Engineer: The nanobody covers a surface of a bacterial anti-sigma factor antagonist made up of helices, a strand and nearby loops. Residues are numbered sequentially along each chain, not by an antibody scheme.

The target: MKWPGSYNAPAGLDQKRQNAKTKRMDLSTRRFADVVVAEPAGRIDYTNAEDFKSMLWPALAHQPERGAFVLDFSRVSYISSVGLRVLMLAAKEMNAEQRKIAIAAPQPVVREILEISRFNLILAIFSSVREALAQLSPAALAAYDTVPKRGAA

The starting binder: QWQLVESGGGLVQAGGSLRLSCTASGFTVSTYLMAWYRQTAGNEREWVAFIKVSGGTYYAKSVKGRFTISRDNAKNTVYLQMNSLKPEDTAVYYCATYRPLGDGPREKLYWGQGTPVTVSS

The predicted pose of the binder on its target:
């Protein structure tokens, strides 16, 4: 696998993490039948990659049985090589359990990073969460289509 | 309302053991993934162990073989048995689960207040 060129962590993020009261990365999830959709936000780089992994691993197991897992990247503005390594480990873990993992709605910069790094060969990448659910689970798509989209927080 | 109350932390010598408890109310522990996290001073919270609804258990590499997660459905309680404790296990330990946000599909990782564990050398 080829790593993209140089990545730089944003300086302002490091300052905020050093405050004792600064909240760490939260990873919210949505459950649609047998599929869990996890929604990280912001940048994923060396300053928070271990926090991202710590939040992601229980989310991968959140479904009781062999359901698919979707990472909604619509709010992810950047991902570094350390973040990509976390995704690779997640894909390996899911493959060992014969479960599918996909990325949905990556922003243009992140999509290019994923394609340059050939992550489209390791996990599926979809333009939207709905498209991912349609491909992964008819039950999840049906559940998704019953949820009002206009009140999303 | 959902509550998670951790207990059982304290001071212990290296090589010793502790059993942490997490008693839940407002939901049934056997129907949700339950997890333990820990946070050392100046660092991010890190995942330690979880137990799936199906009963399958998973452990972080740093604790595998020394820690055991289990649950007692009659008491609505999850345990973390910690053996062969090391000074680097010193942390505040948190029980966690996914709590519904009340708008259908959304859930967020929810923690209790934590229970401190100090392992002296």
């Amino acid at each position: 696998m080829k790593w993209p060129g140089s990545y730089n962590a944003p300086a302002g993020l490091d300052q905020k993490r050093q405050n004792a009261k600064t909240k760490r990365m939260d990873l919210s999830t949505r459950r649609f039948a047998d599929v869990v959709v996890a929604e990280p936000a912001g940048r994923i780089d060396y300053t928070n990659a271990e926090d991202f992994k710590s939040m992601l691993w229980p989310a991968l197991a959140h479904q009781p049985e062999r359901g698919a897992f979707v990472l909604d990247f619509s709010r992810v503005s950047y991902i570094s090589s350390v973040g990509l390594r976390v995704l690779m480990l997640a894909a390996k873990e899911m493959n060992a359990e014969q479960r599918k993992i996909a990325i949905a709605a990556p922003q243009p910069v992140v999509r290019e990073i994923l394609e340059i790094s050939r992550f489209n060969l390791i996990l599926a990448i979809f333009s939207s969460v709905r498209e991912a659910l349609a491909q992964l689970s008819p039950a999840a798509l049906a559940a998704y289509d019953t949820v009002p989209k206009r009140g999303a927080a | 309302q959902w509550q998670l109350v951790e207990s059982g932390g304290g001071l212990v010598q290296a090589g010793g053991s502790l059993r942490l408890s997490c008693t839940a109310s407002g939901f049934t522990v056997s129907t949700y993934l339950m997890a333990w996290y820990r946070q050392t001073a100046g660092n991010e919270r890190e995942w330690v162990a979880f137990i799936k609804v199906s009963g399958g258990t998973y452990y972080a590499k740093s604790v595998k073989g020394r820690f055991t997660i289990s649950r007692d459905n009659a008491k609505n309680t999850v345990y973390l048995q910690m053996n062969s404790l090391k000074p680097e296990d010193t942390a505040v330990y948190y029980c966690a689960t996914y709590r519904p946000l009340g708008d259908g599909p959304r859930e967020k990782l929810y923690w209790g207040q934590g229970t401190p564990v100090t392992v002296s050398s």

Analyst: Every gain, loss or tie I describe is a computed estimate rather than a measurement, as is every structure.

Engineer: Would ordering L109K, in CDR3, give me a better binder than I have now?

Analyst: No, a worse one is predicted. Neither this design nor the start is placed reliably on the target, so contacts cannot explain the cost of exchanging leucine for charged lysine. The start remains the parent, the best design so far.

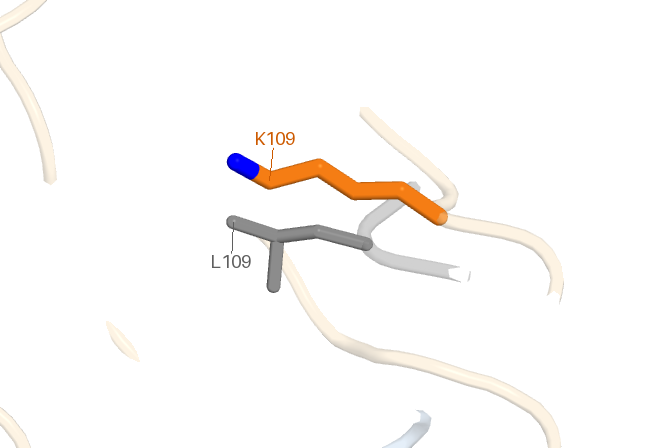
L109K, with the old side chain gray and the new one orange; target residues, blue in close-ups, are too distant to appear. The close-ups each come from a single predicted structure, whose polar contacts are dashed; the text follows the consensus of the predictions, so the two can differ.

Engineer: Tell me if L33R, in CDR1, compromises binding.

Analyst: Yes, predicted binding is compromised. A hydrophobic side chain becomes long and positive, but the binder's placement remains too uncertain to say why that hurts.

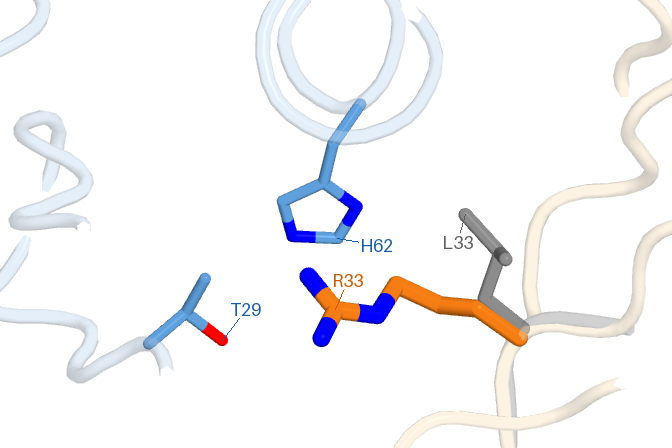
L33R, with target Thr29 and His62.

Engineer: Would Y98L, in CDR3, bind better or worse than the parent?

Analyst: Worse, by prediction. Leucine lacks tyrosine's ring and hydroxyl, though again there is no dependable interface to interpret.

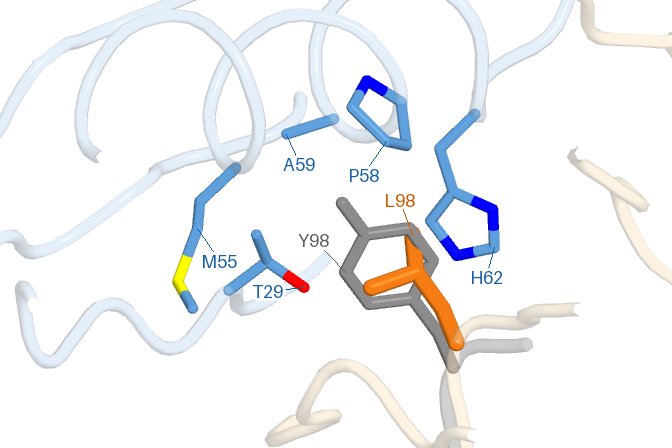
Y98L, with target Thr29, Met55, Pro58, Ala59 and His62.

Engineer: Would Y58K, in CDR2, give me a better binder?

Analyst: Yes, a far better one is predicted, and it becomes the parent. With Tyr58 the binder had no settled placement; now its Lys58 lies against target Glu93 and forms salt bridges with Glu93 and Glu97. Lysine complements those acidic helix residues, but the gain could owe more to removing tyrosine than to adding charge.

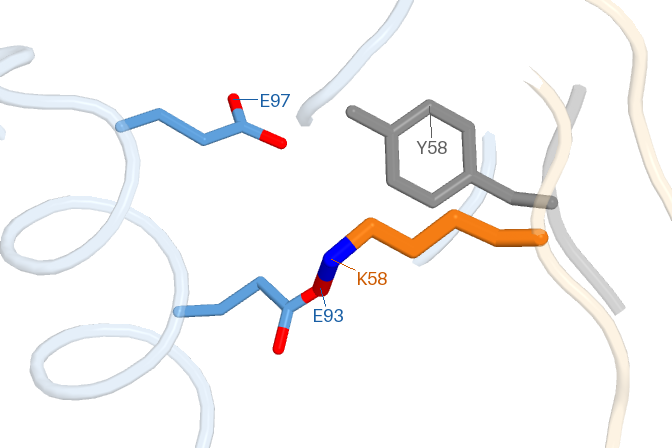
Y58K, with target Glu93 and Glu97.

Engineer: Does Y98I compromise binding?

Analyst: Yes, predicted binding falls sharply. Binder Tyr98 rests against target Pro58, Ala59 and His62 and hydrogen-bonds to the Ala59 backbone. Isoleucine keeps only His62, and a backbone hydrogen bond from binder Glu107 to target Thr29 also goes. A short, branched side chain probably cannot span this site.

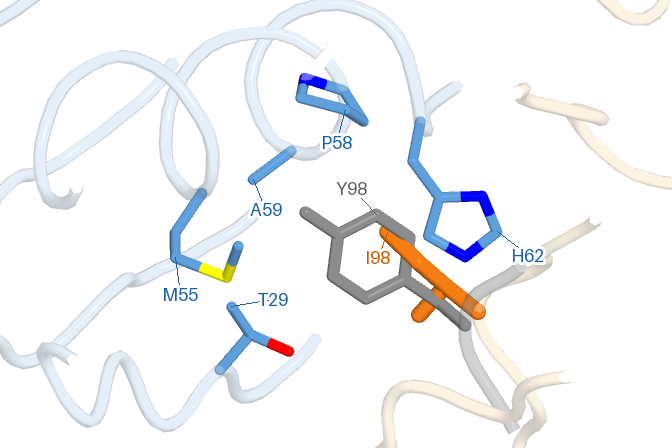
Y98I, with target Pro58, Ala59 and His62 among the residues drawn.

Engineer: Would Y32N, in CDR1, bind better or worse than the parent?

Analyst: Better, by prediction, so the parent now carries Y58K/Y32N. Neither tyrosine nor asparagine here touches the target consistently. A salt bridge appears elsewhere, between binder Glu44 and target Arg24, so the benefit may be indirect; local contacts do not explain it.

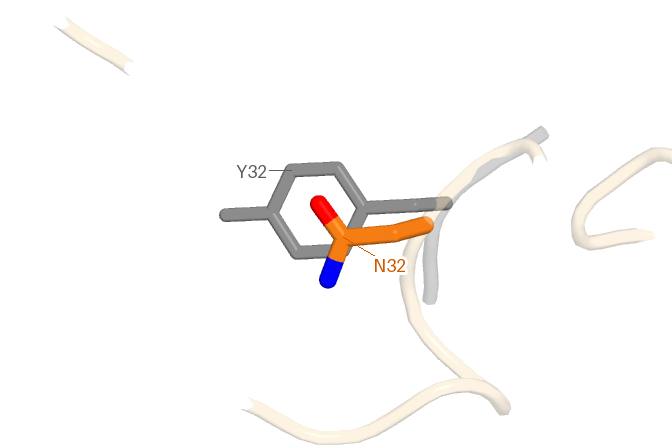
Y32N, with no target residue near enough to draw.

Engineer: Would ordering K58N give me a better binder?

Analyst: No, an equivalent one is expected, so lysine stays. Asparagine only grazes target Trp57 and Glu93, giving up both salt bridges. Binder Glu44 also loses its bridge to target Arg24, while binder Leu33 gains contact with target His62. The tie suggests that position 58 does not need a positive charge.

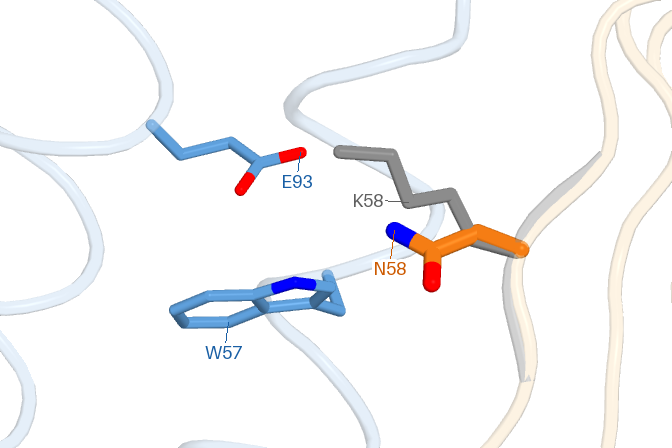
K58N, with target Trp57 and Glu93.

Engineer: Tell me if T31S, in CDR1, compromises binding.

Analyst: No, predicted binding is intact, and the parent stands. Binder Thr31 has no lasting contact, and serine merely brushes target Gln63. The binder shifts, but threonine's extra methyl group seems to matter little.

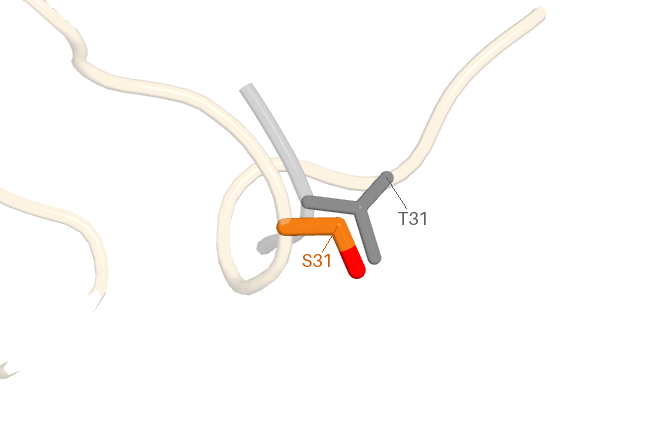
T31S, with no target residue near enough to draw.

Engineer: Would K52Y, in CDR2, bind better or worse than the parent?

Analyst: Far worse, as modelled. Binder Lys52 sits against target Ala61, whereas tyrosine meets Pro64 and the binder moves. Binder Leu33 trades target Ala61 for His62, binder Trp47 loses its packing and backbone hydrogen bond with target Ser54, and binder Arg106 nears the similarly charged target Arg75. The rigid ring probably cannot fit where flexible lysine does.

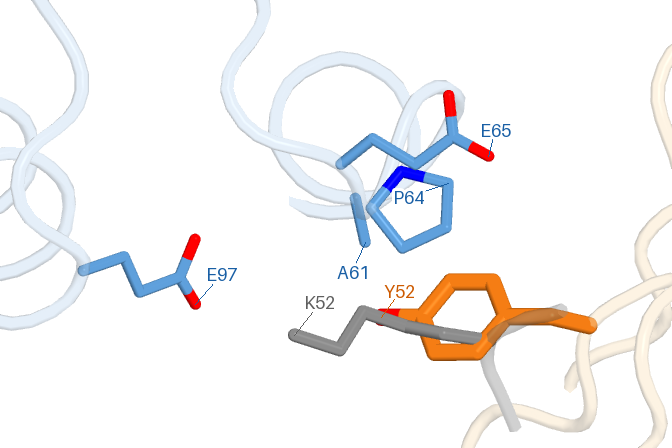
K52Y, with target Ala61, Pro64, Glu65 and Glu97.

Engineer: With Y32N now in place, would Y98I give me a better binder?

Analyst: No, a far worse one is predicted again. Isoleucine retains target His62 but loses Pro58 and Ala59, hydrogen bond included. As the binder shifts, target Glu97 swaps its salt bridge from binder Lys58 to Lys52. The same local losses in both backgrounds suggest that tyrosine is an anchor.

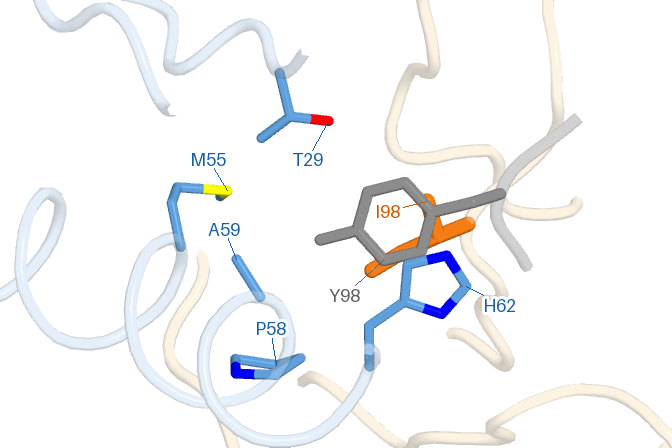
Y98I, with target Thr29, Met55, Pro58, Ala59 and His62.

Engineer: Does K58D compromise binding?

Analyst: No, predicted binding is about the same, and lysine is kept. Aspartate forfeits both salt bridges and puts negative charge near target Glu93. The binder resettles, losing its Glu44 bridge to target Arg24 and a Glu107 hydrogen bond to target Thr29. In possible compensation, its Arg106 pairs with target Glu39 and its Lys108 meets target Ser28. Since lysine, asparagine and aspartate fare alike, I infer that the earlier gain came mainly from replacing tyrosine.

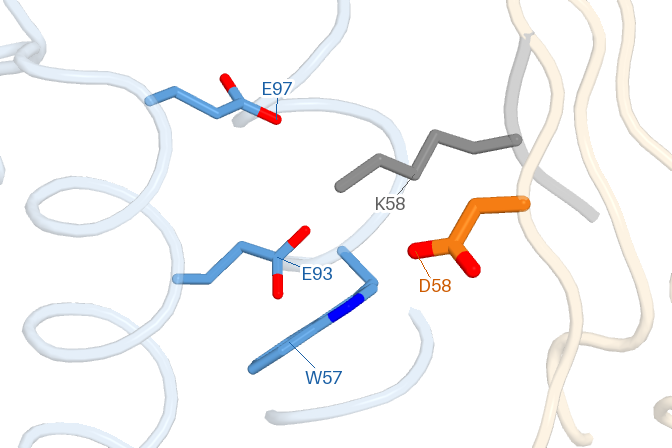
K58D, with target Trp57, Glu93 and Glu97.

Engineer: Would Y98W bind better or worse than the parent?

Analyst: Far worse, by prediction. Tryptophan keeps target Ala59 and His62 and adds Thr29, but loses Pro58 and the hydrogen bond to Ala59, and the binder moves. An aromatic ring alone seems insufficient. Leucine, isoleucine and tryptophan all lack tyrosine's shape and terminal hydroxyl, which may explain their shared decline.

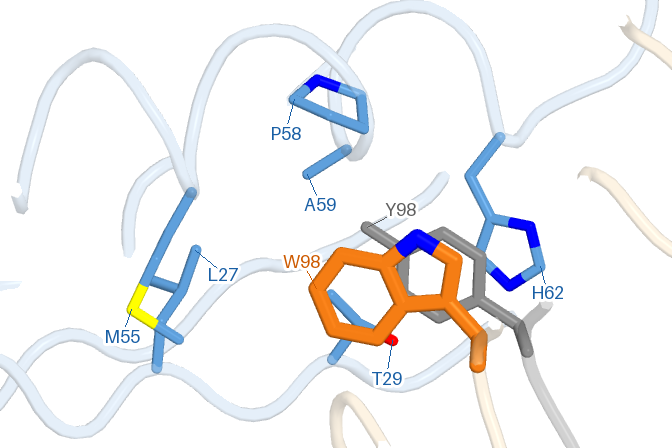
Y98W, with target Leu27, Thr29, Met55, Pro58, Ala59 and His62.

Engineer: Would ordering P105E, in CDR3, give me a better binder?

Analyst: No, a worse one is expected. Binder Pro105 nestles against target Arg30, Phe32 and Val147 and shares a backbone hydrogen bond with Arg31. Glutamate only skims Thr29 and Arg30. In the shifted complex, binder Gly104 takes over the Arg31 bond and binder Arg106 approaches target Glu39 and Arg30, but the bridge to target Glu97 and a hydrogen bond to Thr29 go. Proline's nonpolar ring likely suits this patch and steadies the loop.

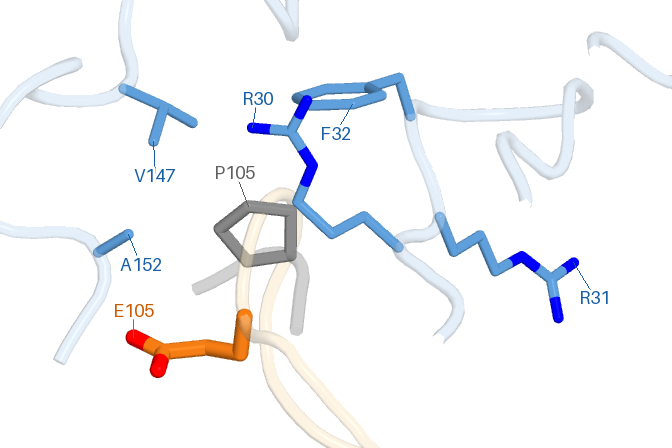
P105E, with target Arg30, Arg31, Phe32, Val147 and Ala152.

Engineer: Tell me if L33Y compromises binding.

Analyst: Yes, severely, in the prediction. Binder Leu33 fits against target Ala61, while tyrosine makes only glancing contact with Pro58 and His62. The binder moves, and despite new contacts elsewhere, its Trp47 loses its hold on target Ser54 and Pro58. As with K52Y, extra bulk near Ala61 appears to disturb the framework's fit.

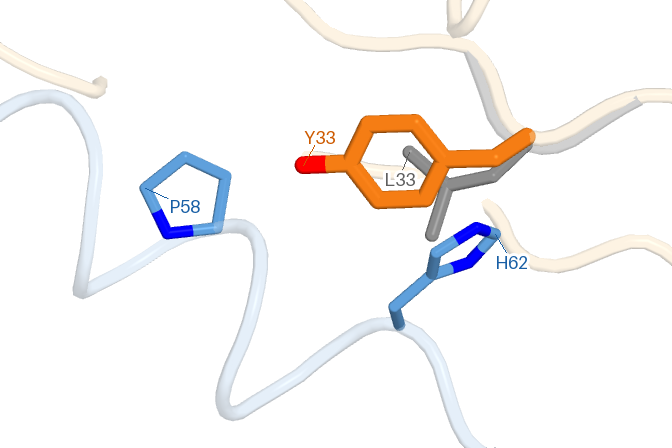
L33Y, with target Pro58 and His62.

Engineer: Would E107Y, in CDR3, bind better or worse than the parent?

Analyst: Better, as computed, and the substitution is carried forward. Binder Glu107 forms a salt bridge with target Arg31 and both touches and hydrogen-bonds to His62. Tyrosine gives up those polar bonds and lies against both residues, keeping the backbone hydrogen bonds to target Thr29. Its ring may suit the flat faces of arginine and histidine. The binder also shifts, bringing its Arg106 near target Arg30 and into a salt bridge with Glu39, which could contribute.

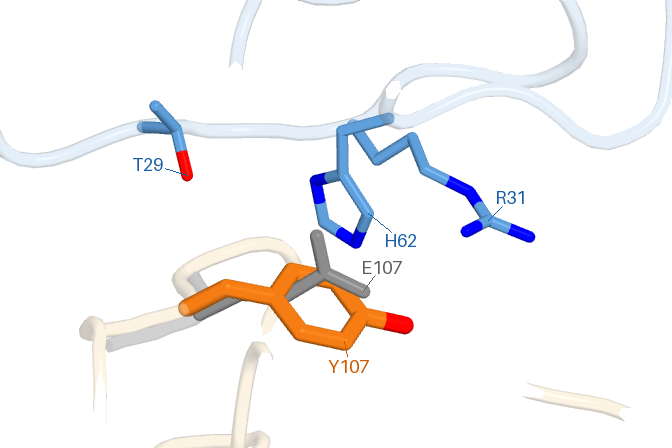
E107Y, with target Thr29, Arg31 and His62.

Engineer: Would R106K, also in CDR3, give me a better binder?

Analyst: No, an equivalent one is predicted, so arginine stays. The binder shifts, and lysine still leans on target Arg30 but loses both the bridge to Glu39 and the close approach to Arg30's positive charge. The lost attraction and relieved repulsion may cancel.

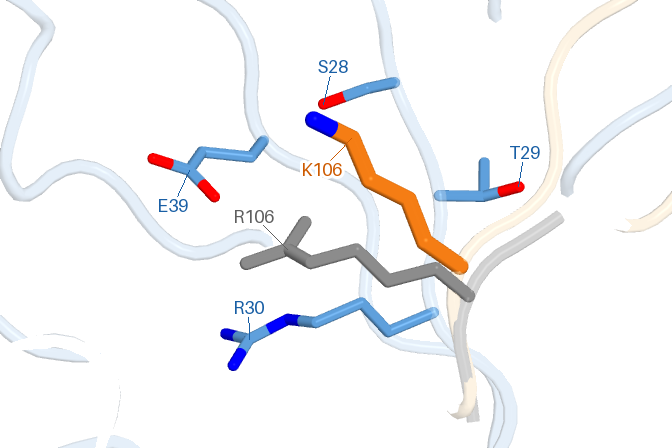
R106K, with target Ser28, Thr29, Arg30 and Glu39.

Engineer: Which design comes out best overall?

Analyst: Y32N/Y58K/E107Y, which has a confidently modelled interface and is predicted to bind far better than the start.

Its sequence: QWQLVESGGGLVQAGGSLRLSCTASGFTVSTNLMAWYRQTAGNEREWVAFIKVSGGTKYAKSVKGRFTISRDNAKNTVYLQMNSLKPEDTAVYYCATYRPLGDGPRYKLYWGQGTPVTVSS

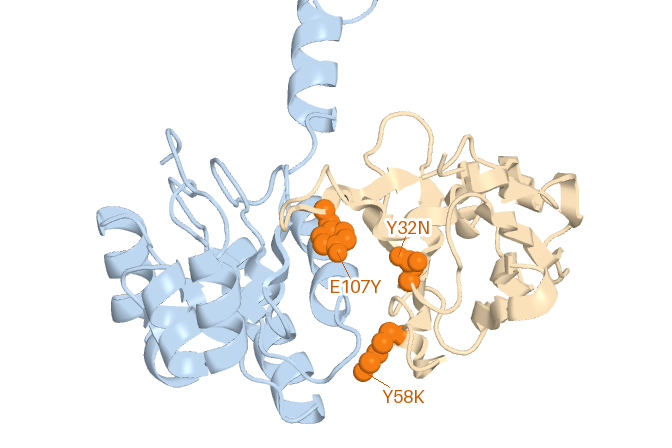
The whole final complex, with the target pale blue, the binder pale orange and the Y32N/Y58K/E107Y side chains as orange spheres.

Engineer: What does this target want from a binder?

Analyst: The predictions favor close packing from target Ser54 to His62. Binder Tyr98 supplies a ring and a hydrogen bond there, while Leu33 and Lys52 meet target Ala61. Binder Tyr37, Trp47 and Phe50 also cover the helix, though no substitution tests them. Along the target strand, the preference is for backbone pairing, with proline at binder position 105 and tyrosine over glutamate at 107.

Individual salt bridges appear to matter less: binder position 58 accepts lysine, asparagine or aspartate, and 106 accepts arginine or lysine. On the binder, the predictions favor keeping Leu109 and avoiding tyrosine at 32 or 58, bulkier side chains at 33 or 52, glutamate at 105, and leucine, isoleucine or tryptophan in place of Tyr98.